# Reading a nanobody interface with a bacterial DUF86 protein

The target is a bacterial DUF86 domain-containing protein: MDQVILAEKLESLRRCVQRIEDKTPKDIGSLVRDIDLQDILVVNLTRAVQISIDIGSHIISSANQPMPQTMGDVFTKLQELGAISLDTSERLKKAVGFRNIAVHNYEVINWEIVYAICRNSLRDFRQFAQEICRYAVL

The starting binder is a nanobody (VHH): EVQLVESGGGLVQPGRSLTLSCAASGFSGDVYTMGWYRQAPGKQRELVAAITRTSIEYADSVKGRFTISRDNAKNSIYLQMNSLRPEDTALYYCAAFDSGIPWPNFYWGQGTQVTVSS

This is the structural model for those sequences.
Amino acid sequence: MDQVILAEKLESLRRCVQRIEDKTPKDIGSLVRDIDLQDILVVNLTRAVQISIDIGSHIISSANQPMPQTMGDVFTKLQELGAISLDTSERLKKAVGFRNIAVHNYEVINWEIVYAICRNSLRDFRQFAQEICRYAVL
Amino acid sequence: EVQLVESGGGLVQPGRSLTLSCAASGFSGDVYTMGWYRQAPGKQRELVAAITRTSIEYADSVKGRFTISRDNAKNSIYLQMNSLRPEDTALYYCAAFDSGIPWPNFYWGQGTQVTVSS
């Protein structure tokens, strides 16, 4: 398990989450009216999910485990290895669902859900980062 | 306040040596991973050498020429750079990974310039 790679990916995750925090408006109306802001938040949320998957994939590969077939199963496998809690696993699987909609079906994005994620659920990425640091002794 | 202060850069001729130093302070958690990165003009920042809890790592381009060391009592790291080449010319940054709360975080110094020119 390459601790420098994990630390670098965790820093990238932090920067994505910080960008979302900095750009999340105080009201949903501002988000709905601003296509540029929509794109900034969606890109960074999508990146945060992908980086979390990349961290998980690195750990699973280092543990000589078969790579899961789906992105969501990466978090299930991490939980089974003891790297993250069940609660963190379940919350990040929901974020994968959002990422899949954003990548494949942008036109059906529910901006109330995006706003709620940006306001209330970014701590899930923070909790993931803390659990990974504890597991890898970073 | 986390601070990383680099020193030891300069202008040197090819084949010569430099020692870089980085003093670190102000961390909220344990700091097991520290290292040196460099950025040449127009290029992305790249890892040069790092010390982790379990290993010492080097970029392939510096193996055998550069040696990283650490003084844990002072939270300081050093980079001994031997047999310097023009392609080693870059701004060298000290970096440290603080695994503390609320968020695990990389911290960066301001950088020290190394210029290798005949």

The site is mostly helical, joining target residues from Asp2 to Val17 with others from Phe125 to Leu138. It offers hydrophobic surface around Ala7, Leu10, Cys133 and Leu138, and charges at Glu8, Glu11 and Arg14. The binder's CDR3 loop spans both stretches, while CDR1, CDR2 and the framework add contacts near the target's two ends. Numbering is sequential along each chain and follows no antibody scheme.

Every structure and outcome described here is computed, and none is measured in an experiment. Each design is compared with its parent, the best design up to that point.

## 1. p.Ser99Asn

What happens when a small hydroxyl side chain in CDR3 gives way to an amide?

The replacement is predicted to boost binding. Ser99 rests against target Cys133 and hydrogen-bonds to the backbone of Leu138. Asn99 keeps that bond but leans on Leu138 instead of Cys133, so its extra reach may suit the end of the target chain. This design becomes the parent.

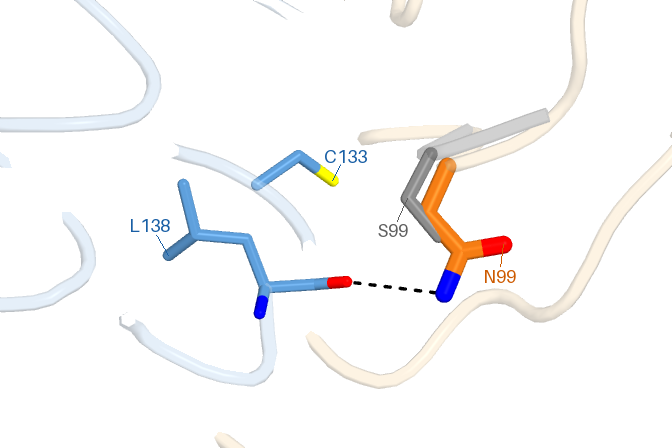
The p.Ser99Asn replacement, with the old side chain in gray, the new one in orange and target Cys133 and Leu138 in blue. In every panel, a dashed line is a polar contact in that particular model; only those that persist from model to model count as bonds in the text.

## 2. p.Pro102His

How does histidine fare in place of this CDR3 proline?

It comes out far behind in the prediction. The backbone of Pro102 hydrogen-bonds to target Gln130, but the histidine design cannot be placed reliably, so its contacts are unknown. Proline restricts backbone rotation and may hold the loop in shape. Pro102 stays.

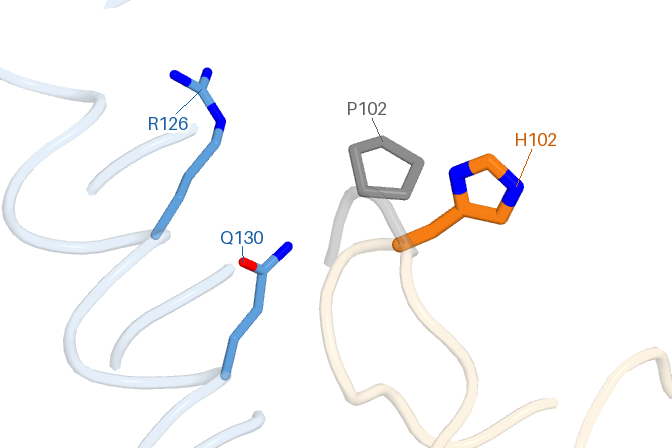
The p.Pro102His replacement beside target Arg126 and Gln130.

## 3. p.Thr33Ile

What follows from making this CDR1 residue larger and hydrophobic?

Predicted affinity rises. Thr33 only grazes target Val4, whereas Ile33 sits against Gln3. Elsewhere, binder Leu47 leaves target Val4, and binder Thr52 and Thr54 lose their hydrogen bonds to Gln3. The added nonpolar bulk may outweigh those losses. Ile33 is carried forward.

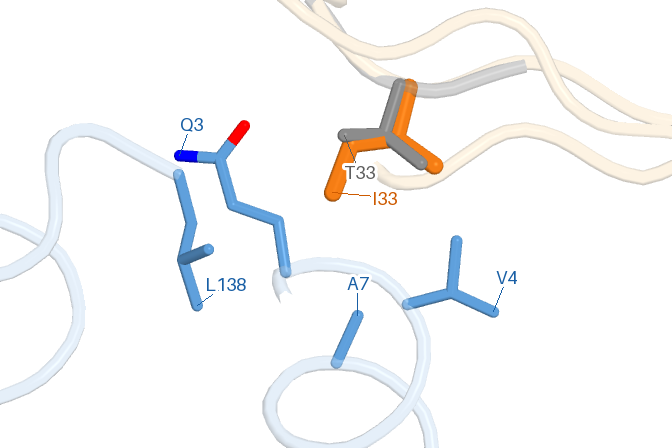
The p.Thr33Ile replacement with target Gln3, Val4, Ala7 and Leu138.

## 4. p.Pro102Asp

How does a short acidic side chain do at position 102?

The design scores below the parent and is set aside. Asp102 makes the same backbone hydrogen bond to target Gln130, so the contacts do not explain the drop. With histidine also behind, proline's rigidity is a plausible common factor.

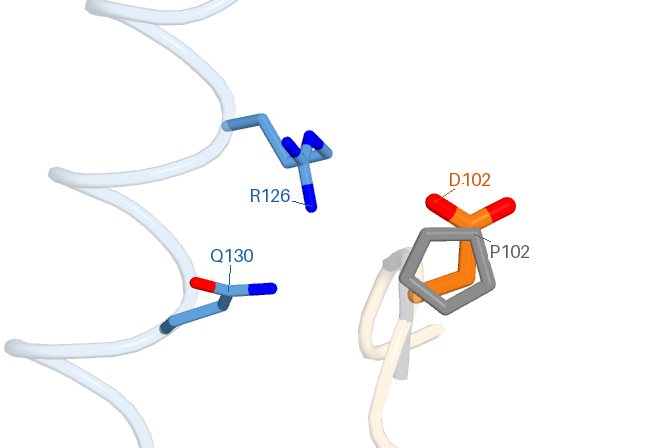
The p.Pro102Asp replacement near target Arg126 and Gln130.

## 5. p.Glu57Arg

What does reversing a charge in CDR2 do?

It is expected to reduce affinity. Glu57 lies near the similarly charged target Asp2, and Arg57 turns that pairing into a salt bridge, so the contacts alone would suggest a gain. Perhaps the bridge fails to repay the cost of ordering a long side chain and stripping away its water. The parent keeps Glu57.

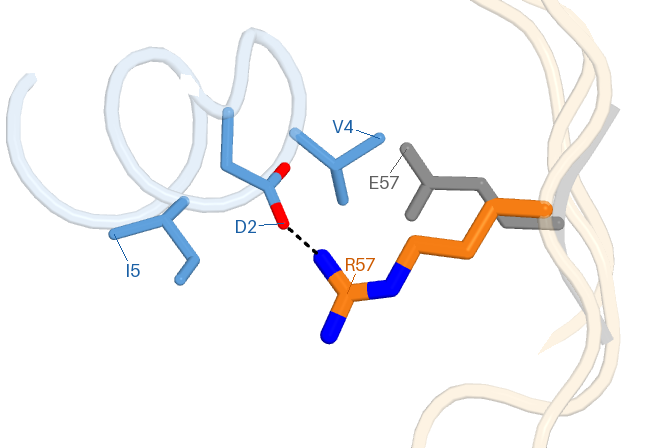
The p.Glu57Arg replacement with target Asp2, Val4 and Ile5.

## 6. p.Glu57Asp

What if the same position stays acidic but becomes shorter?

Predicted affinity is essentially unchanged. Asp57 is no longer close to the charge of target Asp2 and touches Met1 instead. Neither way of removing the repulsion helps, which suggests that it costs little. The parent stands.

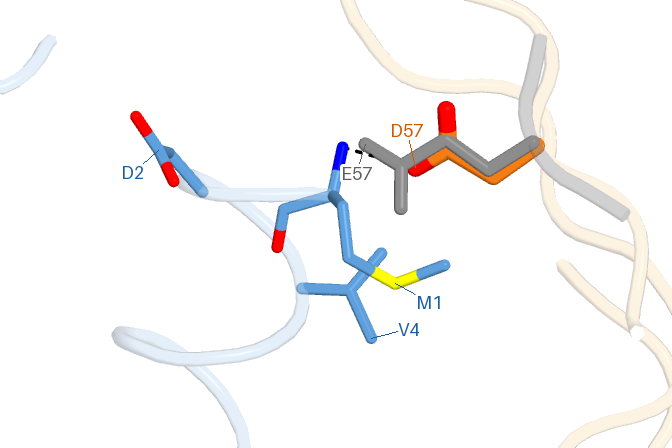
The p.Glu57Asp replacement with target Met1, Asp2 and Val4.

## 7. p.Tyr32Val + p.Asn105Asp

How does a smaller CDR1 residue combine with a new acid in CDR3?

The pair is predicted to diminish binding, and neither replacement is kept. Tyr32 covers target Val137 and Leu138, while Val32 reaches only Leu138. Asp105 turns the hydrogen bond of Asn105 with target Arg14 into a salt bridge, but also sits near the negative Glu11. Binder Ile33 gains contact with target Val4, and binder Thr52 loses Gln3. Reduced coverage, repulsion or both could be responsible.

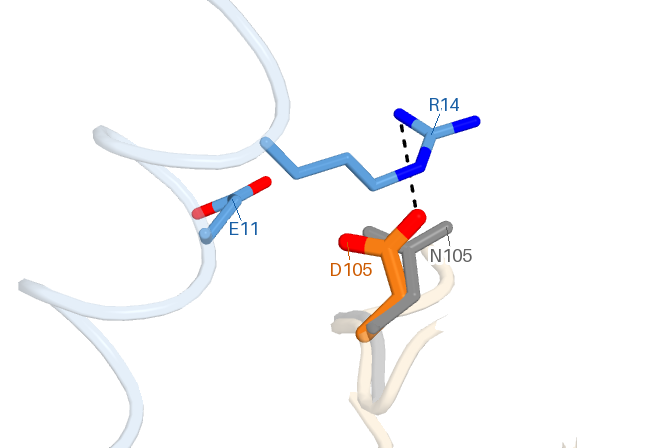
The p.Asn105Asp replacement beside target Glu11 and Arg14.

## 8. p.Tyr32Leu

How does leucine compare with tyrosine when only position 32 changes?

Predicted affinity falls, so Tyr32 remains. Leu32 holds target Val137 but not Leu138. Binder Arg53 also loses Val137 and binder Phe97 loses Leu138, although new contacts form with target Met1 and Val4. Leucine and valine each cover only part of what tyrosine does, suggesting that a broad ring suits this patch.

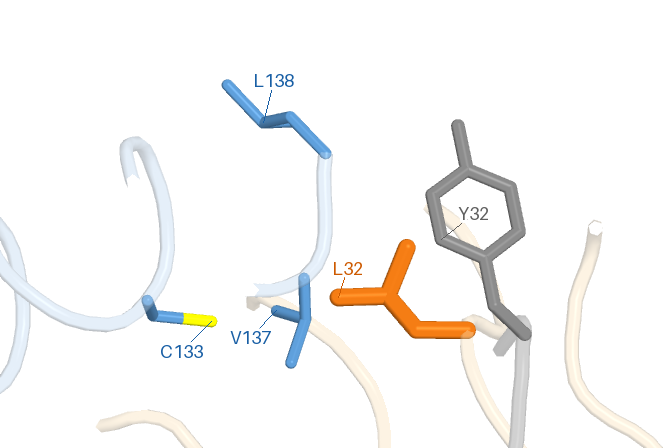
The p.Tyr32Leu replacement with target Cys133, Val137 and Leu138.

## 9. p.Asn105Ser + p.Phe106Leu

What comes of shrinking two neighboring CDR3 residues?

Together they are expected to enhance affinity. Ser105 gives up the hydrogen bond to target Arg14 and only brushes it and Glu11. Leu106 loses phenylalanine's contact with target Ala7, stays against Glu8 and Glu11, and makes a backbone hydrogen bond to Glu11 that the parent lacks. Binder Leu47 regains target Val4. Smaller side chains may let the loop settle better, though neither can be credited alone. Both enter the parent.

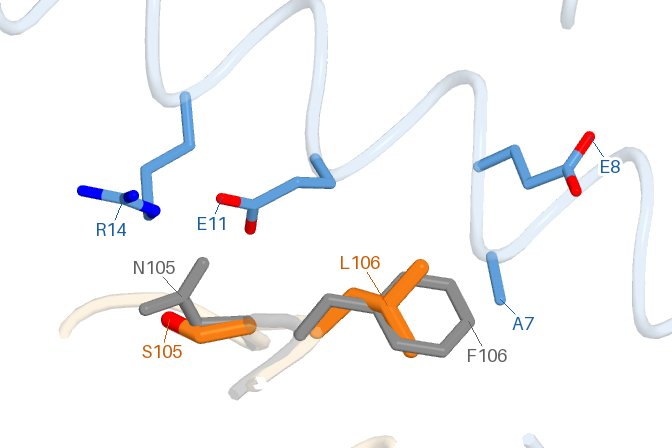
The p.Asn105Ser + p.Phe106Leu replacements with target Ala7, Glu8, Glu11 and Arg14.

## 10. p.Pro104Tyr

What is the effect of an aromatic ring in place of CDR3's other proline?

This design scores far below the parent. Pro104 nestles against target Ala129, Gln130 and Cys133, whereas tyrosine yields no trustworthy arrangement of the complex. Losing proline's compact, rigid shape is a possible cause. Pro104 is retained.

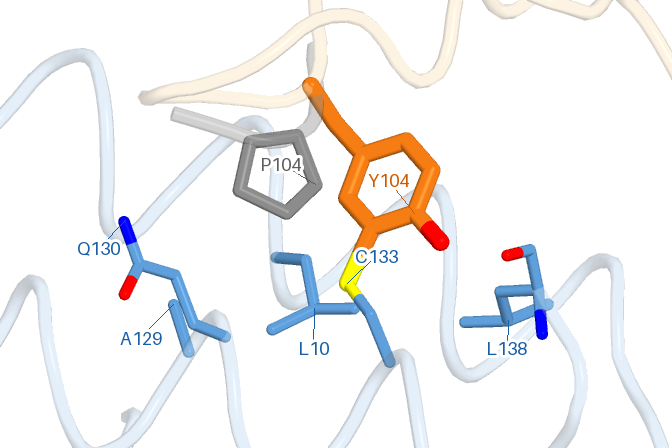
The p.Pro104Tyr replacement with target Leu10, Ala129, Gln130, Cys133 and Leu138.

## 11. p.Pro104Ile

And what about a branched aliphatic residue there?

Predicted affinity falls steeply, and the parent is unchanged. Ile104 leaves proline's partners for target Ala7 and Leu10, with a backbone hydrogen bond to Arg14. Among other shifts, binder Phe97 trades target Leu10 for Glu8, and binder Tyr32 loses Val137. Both replacements at 104 suggest that proline seats the loop in a way that hydrophobic bulk cannot.

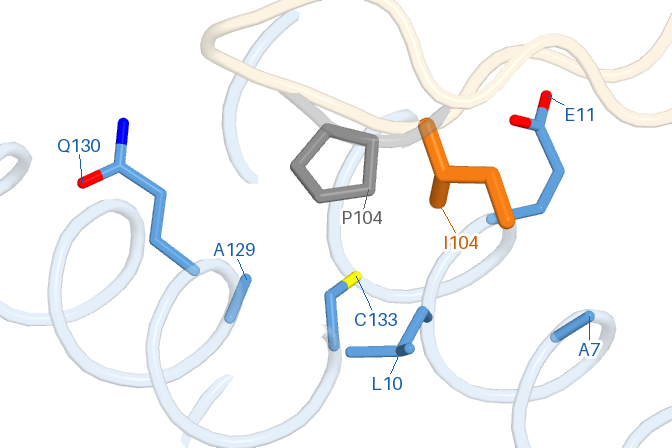
The p.Pro104Ile replacement with target Ala7, Leu10, Glu11, Ala129, Gln130 and Cys133.

## 12. p.Thr52Ser

What does removing a methyl group in CDR2 change?

The design comes out behind in the prediction. Thr52 lies against target Gln3, while Ser52 hydrogen-bonds to it. Binder Glu57 shifts from target Asp2 to Met1, and binder Arg53 loses Val137. Threonine's packing may be worth more than the new hydrogen bond, and Thr52 stays.

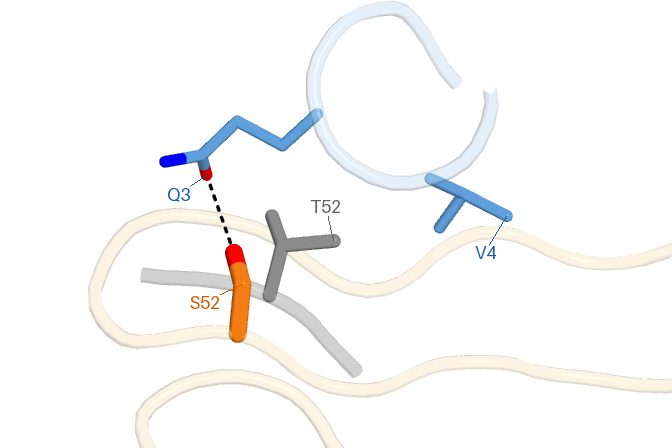
The p.Thr52Ser replacement beside target Gln3 and Val4.

## 13. p.Ile33His + p.Phe97Tyr

How do more polar side chains in both CDR1 and CDR3 fare?

They are predicted to diminish binding greatly, and both are dropped. In the parent, Ile33 touches target Gln3 and Leu138, and Phe97 sits among Ala7, Leu10, Cys133 and Leu138. The new complex is too uncertain to read. Polar groups may suit this largely hydrophobic surface poorly, but the pair does not show which replacement matters.

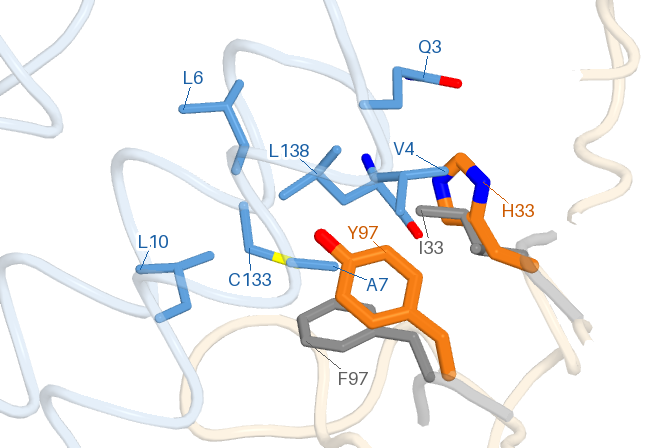
The p.Ile33His + p.Phe97Tyr replacements overlaid on the parent's pose, with target Gln3, Val4, Leu6, Ala7, Leu10, Cys133 and Leu138.

## 14. p.Leu106Arg

What happens when CDR3 position 106 carries a positive charge?

The replacement is expected to reduce affinity sharply. Arg106 forms a salt bridge with target Glu8 in place of leucine's packing there, and keeps the contacts with Glu11. However, binder Pro104 loses target Gln130, and binder Trp108 loses Glu11. Accommodating arginine may disturb its neighbors by more than the bridge repays. Leu106 remains.

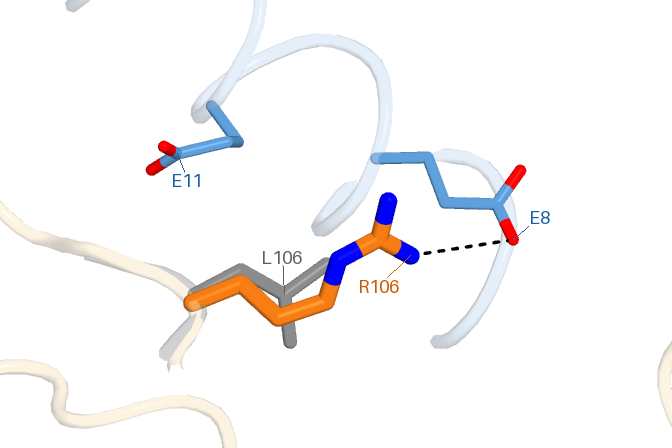
The p.Leu106Arg replacement beside target Glu8 and Glu11.

## 15. p.Thr54Ile

How does exchanging threonine for isoleucine play out in CDR2?

It scores about level with the parent and is not adopted. Thr54 scarcely reaches target Gln3, and Ile54 makes fuller contact with it. This position may be too peripheral for the added packing to matter.

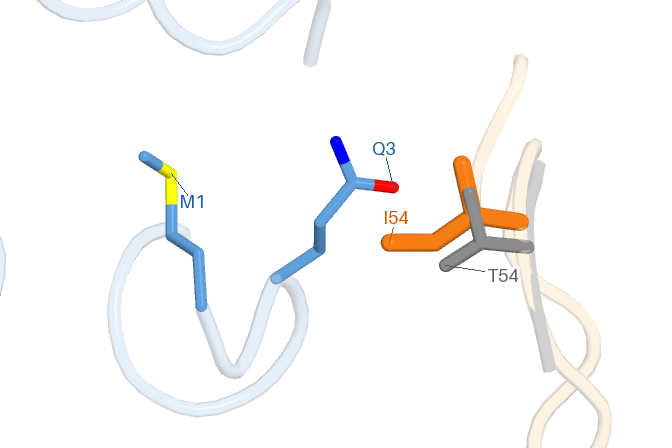
The p.Thr54Ile replacement with target Met1 and Gln3.

## 16. p.Phe97Tyr

What does a hydroxyl on the ring at position 97 do by itself?

The design comes out far behind in the prediction, so Phe97 stays. Tyr97 keeps target Ala7 but loses Leu10, Cys133 and Leu138. Binder Tyr32 and Tyr37 also lose their packing against target Val137 and Glu8, respectively. The hydrophobic patch probably lacks room or a partner for the hydroxyl. This replacement could account for the drop in design 13, leaving the effect of His33 unknown.

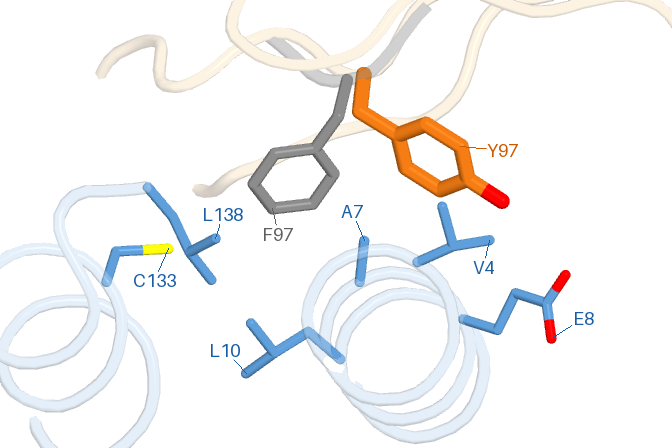
The p.Phe97Tyr replacement with target Val4, Ala7, Glu8, Leu10, Cys133 and Leu138.

## The best design and what the target favors

Design 9 ranks highest and scores far above the start, with a confidently predicted interface. It carries p.Thr33Ile + p.Ser99Asn + p.Asn105Ser + p.Phe106Leu.

Its sequence is: EVQLVESGGGLVQPGRSLTLSCAASGFSGDVYIMGWYRQAPGKQRELVAAITRTSIEYADSVKGRFTISRDNAKNSIYLQMNSLRPEDTALYYCAAFDNGIPWPSLYWGQGTQVTVSS

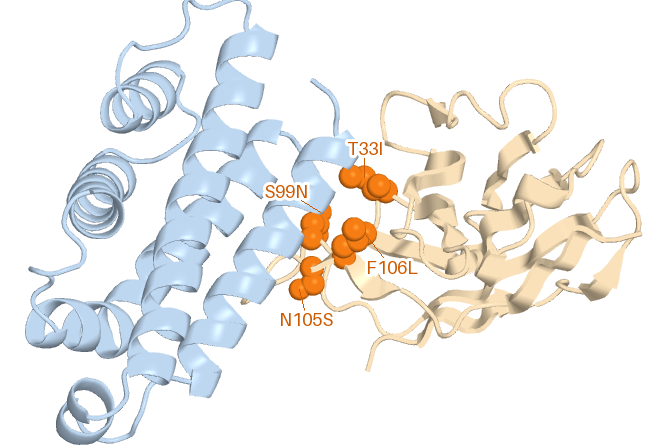
The whole final complex, with the target in pale blue, the binder in pale orange and side chains that differ from the start as orange spheres.

The predictions favor a binder whose CDR3 carries the interface, with phenylalanine at 97 on the hydrophobic patch and prolines at 102 and 104 beside target Gln130. Between the prolines, Trp103 spans target Leu13, Arg14, Val17, Phe125, Arg126 and Ala129. It is never replaced, so its importance is inferred from contacts alone, as is that of framework Tyr37, Leu47 and Trp108.

Around this core, the predictions prefer a broad aromatic ring at binder position 32, hydrophobic isoleucine at 33 and an amide at 99, all touching target Leu138. They also favor threonine over serine at 52, and a small serine at 105 paired with leucine at 106. Position 54 tolerates isoleucine, and 57 accepts either acid.

The changes to avoid, by these predictions, are replacing either proline, adding a hydroxyl at 97 and trading the ring at 32 for an aliphatic side chain. Matching the target's charges is also a poor guide here, since the designs that add a salt bridge to its Asp2, Glu8 or Arg14 all score below their parents.